# Changing a nanobody against a Suttonella ornithocola protein

The target is a predicted membrane protein from Suttonella ornithocola, or possibly one domain of it: MKKMIGFNIALFALGGCAMQHGGTASANQVSEWGLYTYGHEVRVFQPCGSETEWWAEADKEGVSEALEKASMAKAEQVGKPYQAVLAKIRHTLPEKATDGFAESYDAAVTITAVELIEPNGVCRES

The starting nanobody, numbered sequentially along its chain: QVQLVESGGGLVQAGGSLRLSCAASGSDDDFYRMGWYRQAPGKQRELVAAITSSGRINYADSVKGRFTLSRDNAKNTVYLQMNSLKPEDTAVYYCNVLSGGDYWGQGTQVTVSS

The two are predicted to dock like this:
């Protein structure tokens, strides 16, 4: 009885229909570690092990708030602006930016989730 | 707090060259981003070239191979060498320095006649 409710919903789990259409969120997105820097006219993500630097903004309110605050807090702690924090983020595929300060970087991405923040962490070698 | 002195603009025939300079002075030392933007009449301001704190240089596709950005750290000066100039390079060129604050030069006119 109880299993049937919950899990046949297994049906329901497969009807994880959320999974069906929810898959849109994962279709063209990457989760990876990198260094994030936030400040006046700066929102930049550098994937670990990469020389590329991307302009990185969230398009939904609140998604990157903790990440932004972590970078700003580190900047206040060290007494210098533009301090990078290690984070694992989910983002869209990089696309060339066509205007604004984003053009100063290799590409632009949209941050869709912030998975982990380690303000004093470092990129792993491998 | 940072003062920018731009120089090197002017009128030149297509195929010619110009060298822009931007000397930064004032408070100190730590810059996050330096470079050049340009704006033609009726168009949005666009990147020409920028160097970030990591030393990586990015160019607009329209100028790659023709323009070279360089920096002299001893003089806090950034240079834009513009070769093989085209009429579409005609614009006001602005130096931009991000160093604790965002600073812009007054702009220098570059005019490329055909």
């Amino acid at each position: 009885m109880k299993k049937m409710i919950g899990f046949n919903i297994a049906l329901f789990a497969l009807g994880g229909c959320a999974m069906q259409h929810g898959g849109t969120a994962s279709a063209n997105q990457v989760s990876e570690w990198g260094l994030y820097t936030y400040g006046h006219e700066v929102r930049v993500f550098q994937p670990c092990g990469s020389e590329t630097e991307w302009w990185a903004e969230a398009d939904k309110e609140g998604v990157s708030e903790a990440l932004e605050k972590a970078s700003m807090a580190k900047a206040e702690q060290v007494g210098k602006p533009y301090q990078a924090v290690l984070a694992k983020i989910r983002h869209t595929l990089p696309e060339k930016a066509t205007d604004g300060f984003a053009e100063s970087y290799d590409a632009a991405v949209t941050i869709t989730a912030v998975e982990l923040i380690e303000p004093n962490g470092v990129c792993r070698e491998s | 707090q940072v003062q920018l002195v731009e120089s090197g603009g002017g009128l030149v025939q297509a195929g010619g060259s110009l060298r822009l300079s931007c000397a930064a002075s004032g408070s100190d030392d730590d810059f996050y981003r330096m470079g050049w933007y340009r704006q033609a009449p009726g168009k949005q301001r666009e990147l020409v070239a920028a160097i970030t704190s990591s030393g990586r240089i990015n160019y607009a596709d329209s100028v790659k191979g023709r323009f070279t950005l360089s920096r002299d750290n001893a003089k806090n000066t950034v240079y834009l060498q513009m070769n093989s100039l085209k009429p579409e390079d005609t614009a006001v060129y602005y130096c931009n320095v991000l160093s604790g604050g965002d600073y812009w030069g007054q702009g220098t006119q570059v005019t490329v006649s055909s």

Every structure and binding effect described here is a computational prediction, not a measurement.

## Trial 1: N58→E and N96→P

Q: What do N58→E in CDR2 and N96→P in CDR3 do to the starting design, our first template?

A: The pair scores far below it. Binder N58 hydrogen bonds to the backbone of target S104, while binder N96 only grazes target F101. The variant cannot be placed reliably. An acid near target D106 or a proline straining the binder's backbone could be responsible.

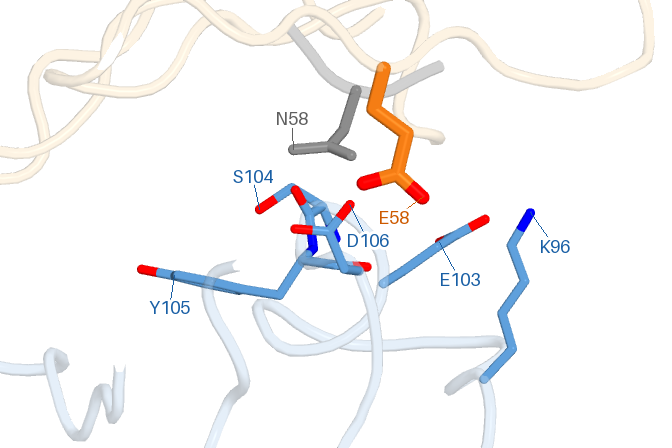
N58→E near target K96 and E103 to D106, with the old side chain gray, the new one orange and the target's residues blue. Each close-up shows one of several predicted models, with close polar atoms joined by dashes; the text goes by what most predictions agree on, which may be fewer bonds.

## Trial 2: R33→L and R56→K

Q: How does R33→L in CDR1 fare alongside R56→K in CDR2?

A: Together they are predicted to be harmful. Binder R33 hydrogen bonds to target Y105 and the E41 backbone, which leucine's side chain cannot do. Binder R56 forms salt bridges with target E51 and D106, which the shorter lysine might struggle to span. With no trustworthy pose, both explanations remain guesses.

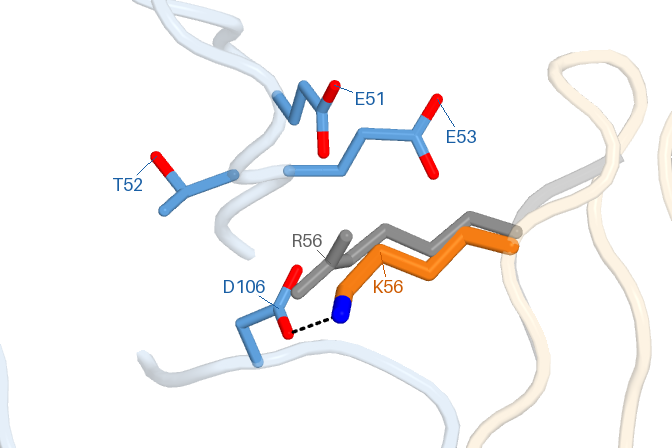
R56→K with target E51, T52, E53 and D106.

## Trial 3: R33→Q and D102→F

Q: What about R33→Q with D102→F in CDR3?

A: The result is computed to be unfavorable. Phenylalanine removes the binder's negative charge beside target E41 but adds bulk, and glutamine gives up the positive charge at binder position 33. The modelled complex is too uncertain to show which matters.

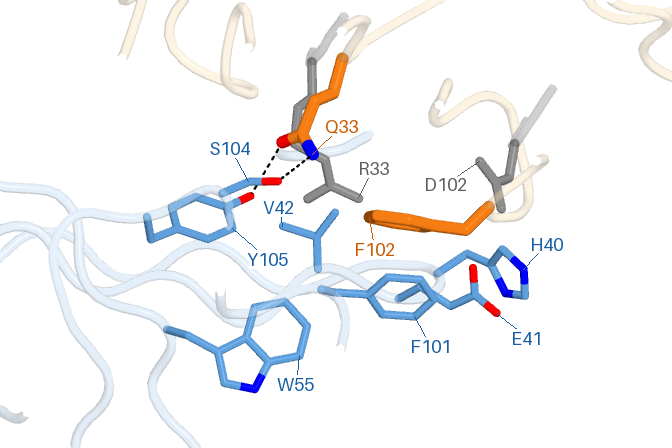
R33→Q and D102→F with target H40, E41, V42, W55, F101, S104 and Y105.

## Trial 4: S53→K and L98→I

Q: What comes of S53→K in CDR2 plus L98→I in CDR3?

A: The variant scores above the template and replaces it. Binder S53 has no stable contact, whereas K53 brushes target Y82, and I98 rests against that tyrosine as L98 did. Binder G100 gains a backbone hydrogen bond to target Y82, though binder D30 loses its salt bridge to target K80. The loops may settle better around the tyrosine, but neither change can be credited alone.

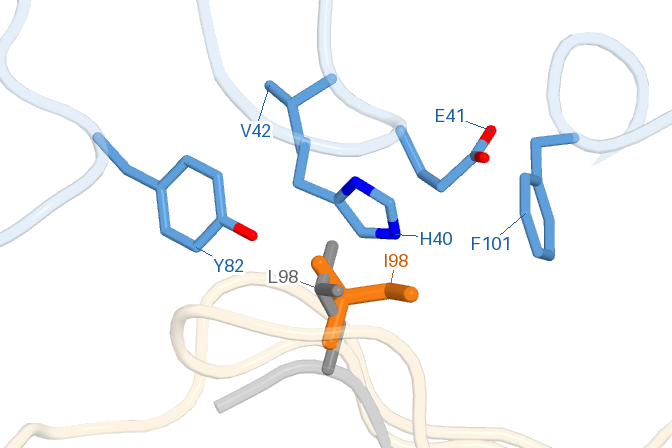
L98→I with target H40, E41, V42, Y82 and F101.

## Trial 5: T52→I and D102→N

Q: How do T52→I in CDR2 and D102→N in CDR3 compare with the template?

A: They score below it. Isoleucine touches target E53, S104 and Y105 but lacks the hydroxyl through which binder T52 hydrogen bonds to target E53. Binder R56 also loses its salt bridge to target E51. Binder N102 lies against target E41 without the former like-charge pairing, so the cost more likely arises in CDR2.

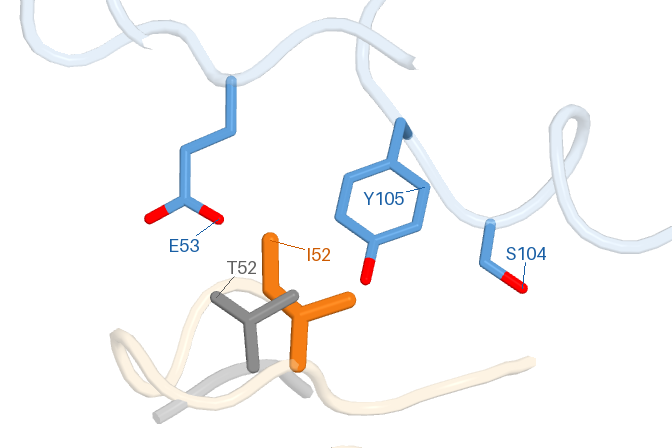
T52→I with target E53, S104 and Y105.

## Trial 6: D102→N

Q: What does D102→N do by itself?

A: It is predicted to be helpful and joins the template. Asparagine keeps aspartate's shape and its contact with target F101, but carries no charge to repel target E41. That relief apparently outweighs the loss of binder R33's hydrogen bond to the target E41 backbone. It also points to T52→I as the liability in trial 5.

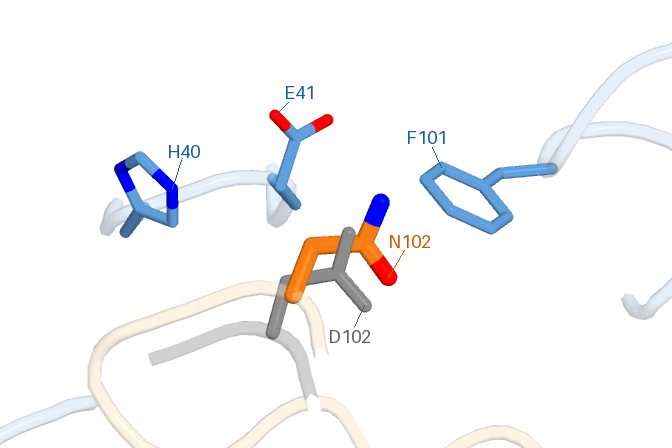
D102→N with target H40, E41 and F101.

## Trial 7: K53→F and S54→N

Q: What happens with the neighboring CDR2 changes K53→F and S54→N?

A: They are computed to be highly unfavorable. In the current template, binder K53 hydrogen bonds to the backbone of target Y82, and binder S54 to target E53. Phenylalanine has no side-chain donor, and asparagine may be too long to stand in for serine. No dependable pose emerges to test either idea.

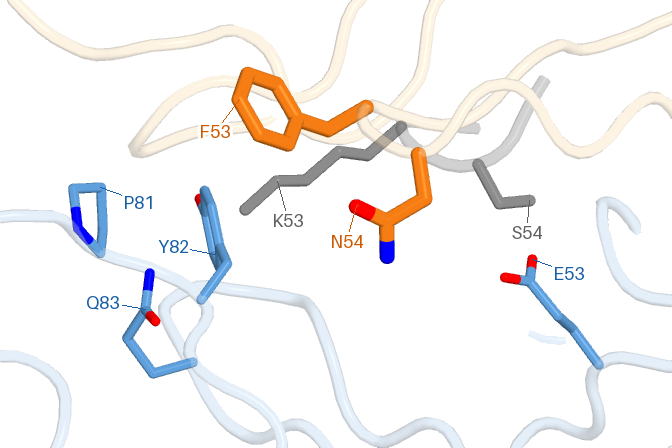
K53→F and S54→N with target E53, P81, Y82 and Q83.

## Trial 8: G100→F

Q: What is the effect of G100→F in CDR3?

A: The design falls far below the template. The ring meets target P81, but the backbone hydrogen bond to target Y82 passes from binder position 100 to S99, and binder Y32 loses touch with target V44 and Y105. Glycine probably permits a close approach or a loop shape that a bulky side chain does not.

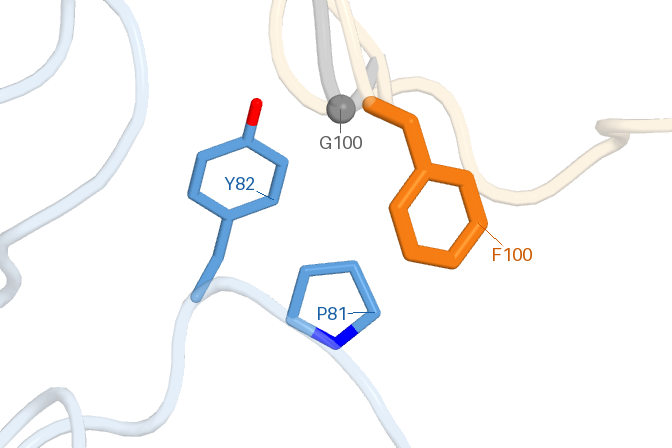
G100→F with target P81 and Y82.

## Trial 9: D29→L and R33→Y

Q: How does CDR1 respond to D29→L and R33→Y?

A: The combination is predicted to be very harmful. Binder position 29 makes no lasting contact in either form. Binder R33 lies against target F101, S104 and Y105, hydrogen bonding to the last, whereas Y33 engages only S104, through packing and a hydrogen bond. The lost positive charge may matter on this acidic surface, though D29→L could contribute.

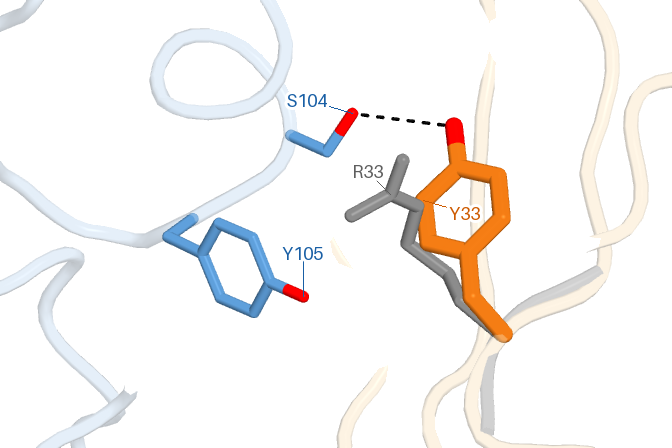
R33→Y with target S104 and Y105, the old binder superimposed on the new pose.

## Trial 10: R33→K

Q: And R33→K alone?

A: Lysine scores above arginine and enters the template. It trades arginine's wider contacts for packing and a hydrogen bond with target S104, while binder N58 gains a hydrogen bond to target D106. Y33 touched the target in the same way, so that contact does not explain the gain. A slimmer side chain that stays positive may be what suits this site.

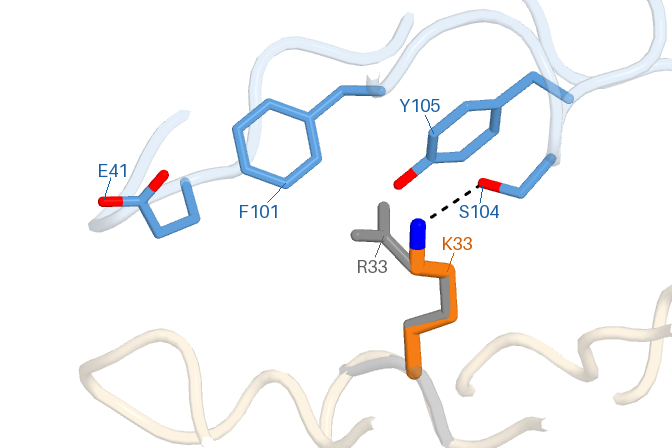
R33→K with target E41, F101, S104 and Y105.

## Trial 11: Y32→K and G100→S

Q: What follows from Y32→K in CDR1 with G100→S in CDR3?

A: The outcome is computed to be strongly unfavorable. Binder Y32 nestles among target V42, V44, Y82 and Y105, while K32 only skims target E53 and Y82. Binder S100 lacks glycine's backbone hydrogen bond to target Y82. The nanobody shifts, breaking hydrogen bonds from its L47, T52 and K53, which suggests it has lost an anchor.

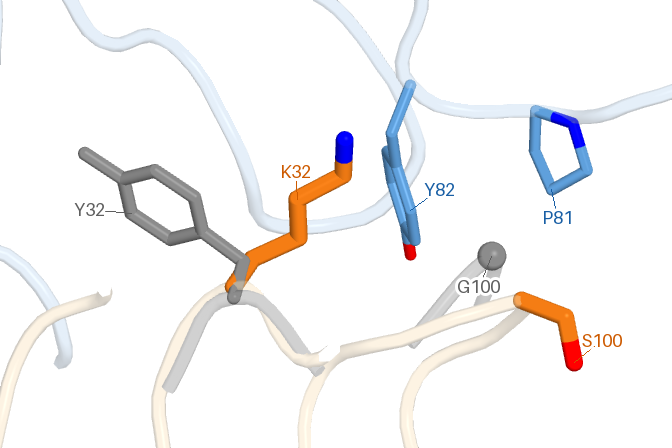
Y32→K and G100→S with target P81 and Y82, the old binder overlaid on the new pose.

## Trial 12: T52→I

Q: How does T52→I fare on its own in the current template?

A: It scores far lower. Binder I52 contacts target Y105 and gives up threonine's hydrogen bond to target E53. The backbone hydrogen bond between binder framework residue L47 and target E103 goes too. A nonpolar group seems a poor substitute for a hydroxyl beside a carboxylate.

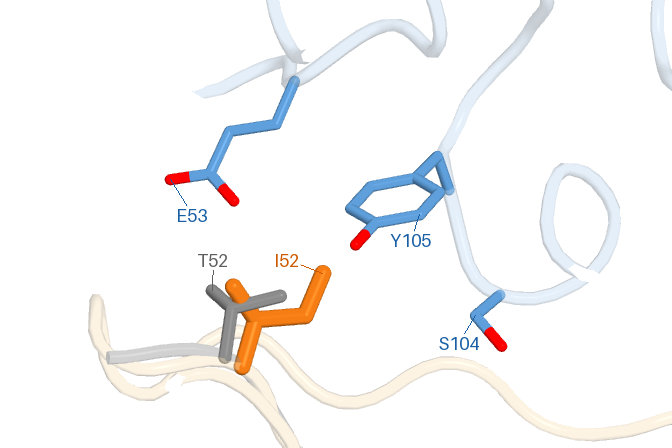
T52→I beside target E53, S104 and Y105.

## Trial 13: Y32→K

Q: What does Y32→K do when binder G100 is left in place?

A: It is predicted to be very harmful. Lysine keeps only target Y82 from the tyrosine's cluster of partners, and the nanobody again shifts, losing the same hydrogen bonds from its L47, T52 and K53. This change is thus enough to produce the disruption seen in trial 11. A flexible, charged chain presumably cannot fill this largely hydrophobic patch as a ring does.

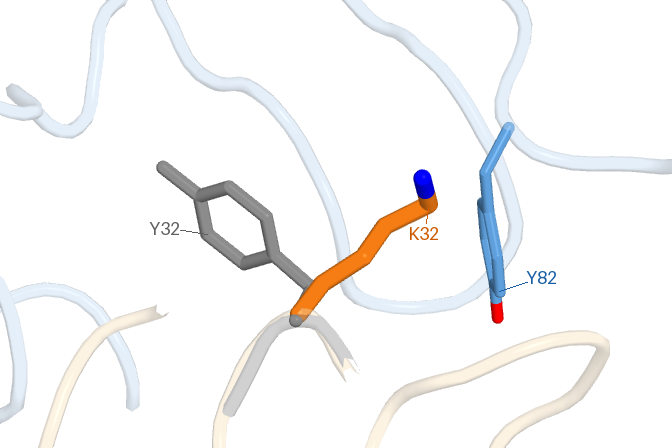
Y32→K with target Y82, the old binder superimposed on the new pose.

## Trial 14: Y32→W

Q: What about Y32→W at the same position?

A: Tryptophan is predicted to be harmless, scoring about level with the template, which keeps Y32. The new ring retains target V42, V44 and Y82, reaches target T37 and hydrogen bonds to target Y105, while binder N102 loses contact with target F101. The patch appears to accept either aromatic, with no clear reward for extra size.

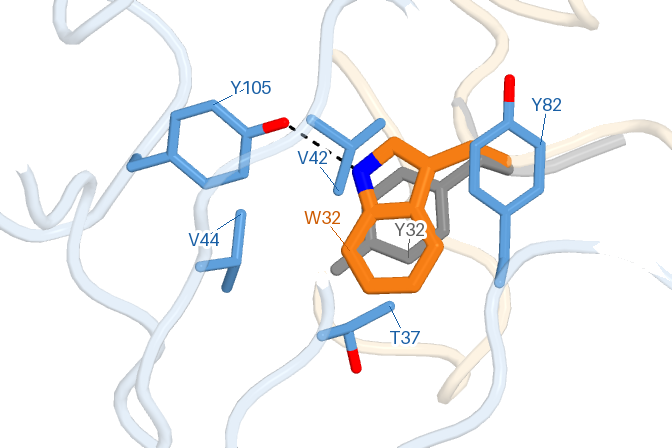
Y32→W with target T37, V42, V44, Y82 and Y105.

## Trial 15: N58→K

Q: What does a positive charge from N58→K do in CDR2?

A: The variant lands far below the template. Binder N58 fits along target S104, Y105 and D106, hydrogen bonding to the S104 backbone and to D106. Lysine bonds instead to the backbone of target E103 and Y105, and forms no salt bridge with D106. A short, neutral amide may simply fit best, consistent with the glutamate variant in trial 1.

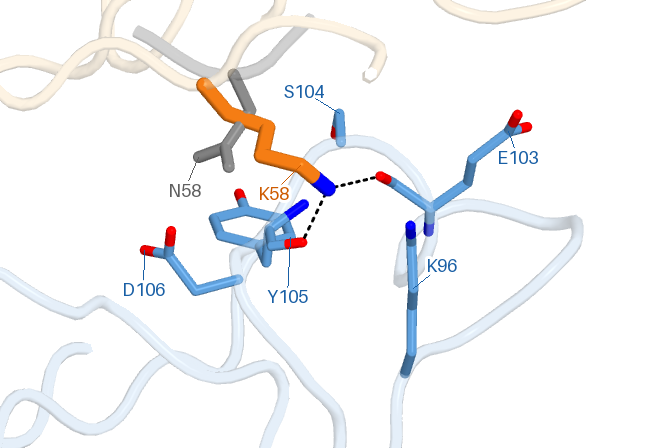
N58→K with target K96, E103, S104, Y105 and D106.

## Trial 16: T52→I and G100→S

Q: How do T52→I and G100→S behave together?

A: They are computed to be very unfavorable. Binder I52 again lacks the hydrogen bond to target E53, S100 has no consistent contact, and binder R56 loses its salt bridge to target E51. A new salt bridge between binder D61 and target K96 does not compensate. Since T52→I is already costly alone, serine's share is unclear.

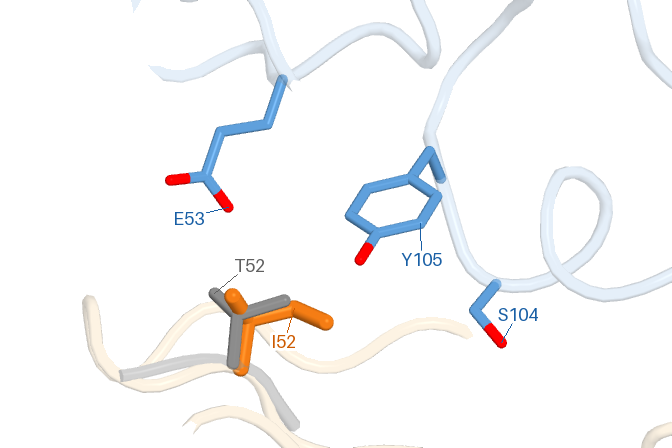
T52→I near target E53, S104 and Y105.

## Trial 17: D29→E and T52→L

Q: What results from D29→E in CDR1 and T52→L in CDR2?

A: This pair scores far below the template. Binder position 29 still has no regular partner. Binder L52 leans against target E53 and Y105 without threonine's hydrogen bond, and binder N58 loses its bond to target D106. The resemblance to the isoleucine variants implicates the missing hydroxyl, although T52→L is not tested alone.

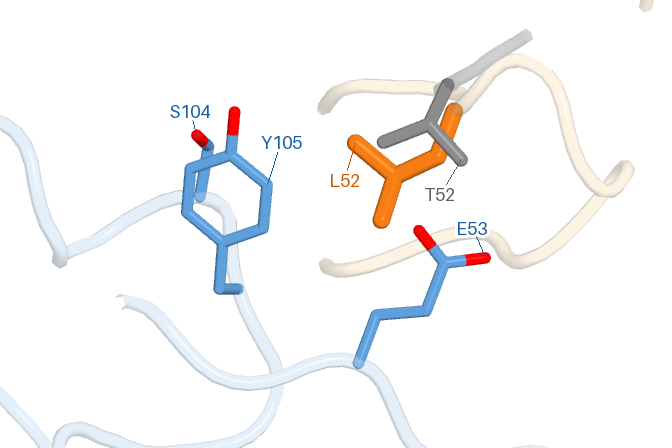
T52→L with target E53, S104 and Y105.

## What the target wants from a binder

The best design is the template from trial 10. It carries R33→K, S53→K, L98→I and D102→N, has a confidently predicted interface, and scores far above the starting design.

Its sequence is: QVQLVESGGGLVQAGGSLRLSCAASGSDDDFYKMGWYRQAPGKQRELVAAITKSGRINYADSVKGRFTLSRDNAKNTVYLQMNSLKPEDTAVYYCNVISGGNYWGQGTQVTVSS

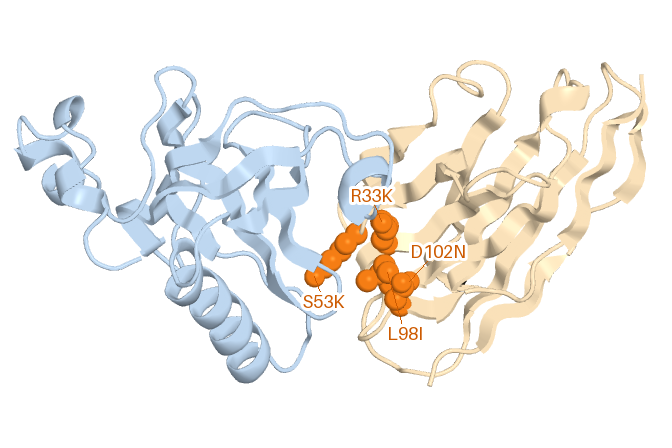
The whole final complex, with the target pale blue, the binder pale orange and side chains that differ from the start as orange spheres.

The predictions favor an aromatic anchor at binder position 32, either tyrosine or tryptophan, against target V42, V44, Y82 and Y105. Beside it, they prefer lysine at binder position 33, facing target S104.

In CDR2, they favor polar side chains: a small hydroxyl at binder position 52 for target E53, and asparagine at binder position 58 for target S104 and D106. The best design also uses binder K53 to reach the target Y82 backbone, S54 to bond with target E53, and R56 to pair with target E51 and D106, although none of these is tested alone. In the framework, binder L47 adds a backbone hydrogen bond to target E103.

In CDR3, the predictions favor glycine at binder position 100, close to target Y82, and neutral asparagine at binder position 102, which joins binder I98 beside target E41.

They argue against an acid next to target E41, lysine at binder position 32 or 58, a purely hydrophobic side chain at binder position 52, and a bulky ring at binder position 100.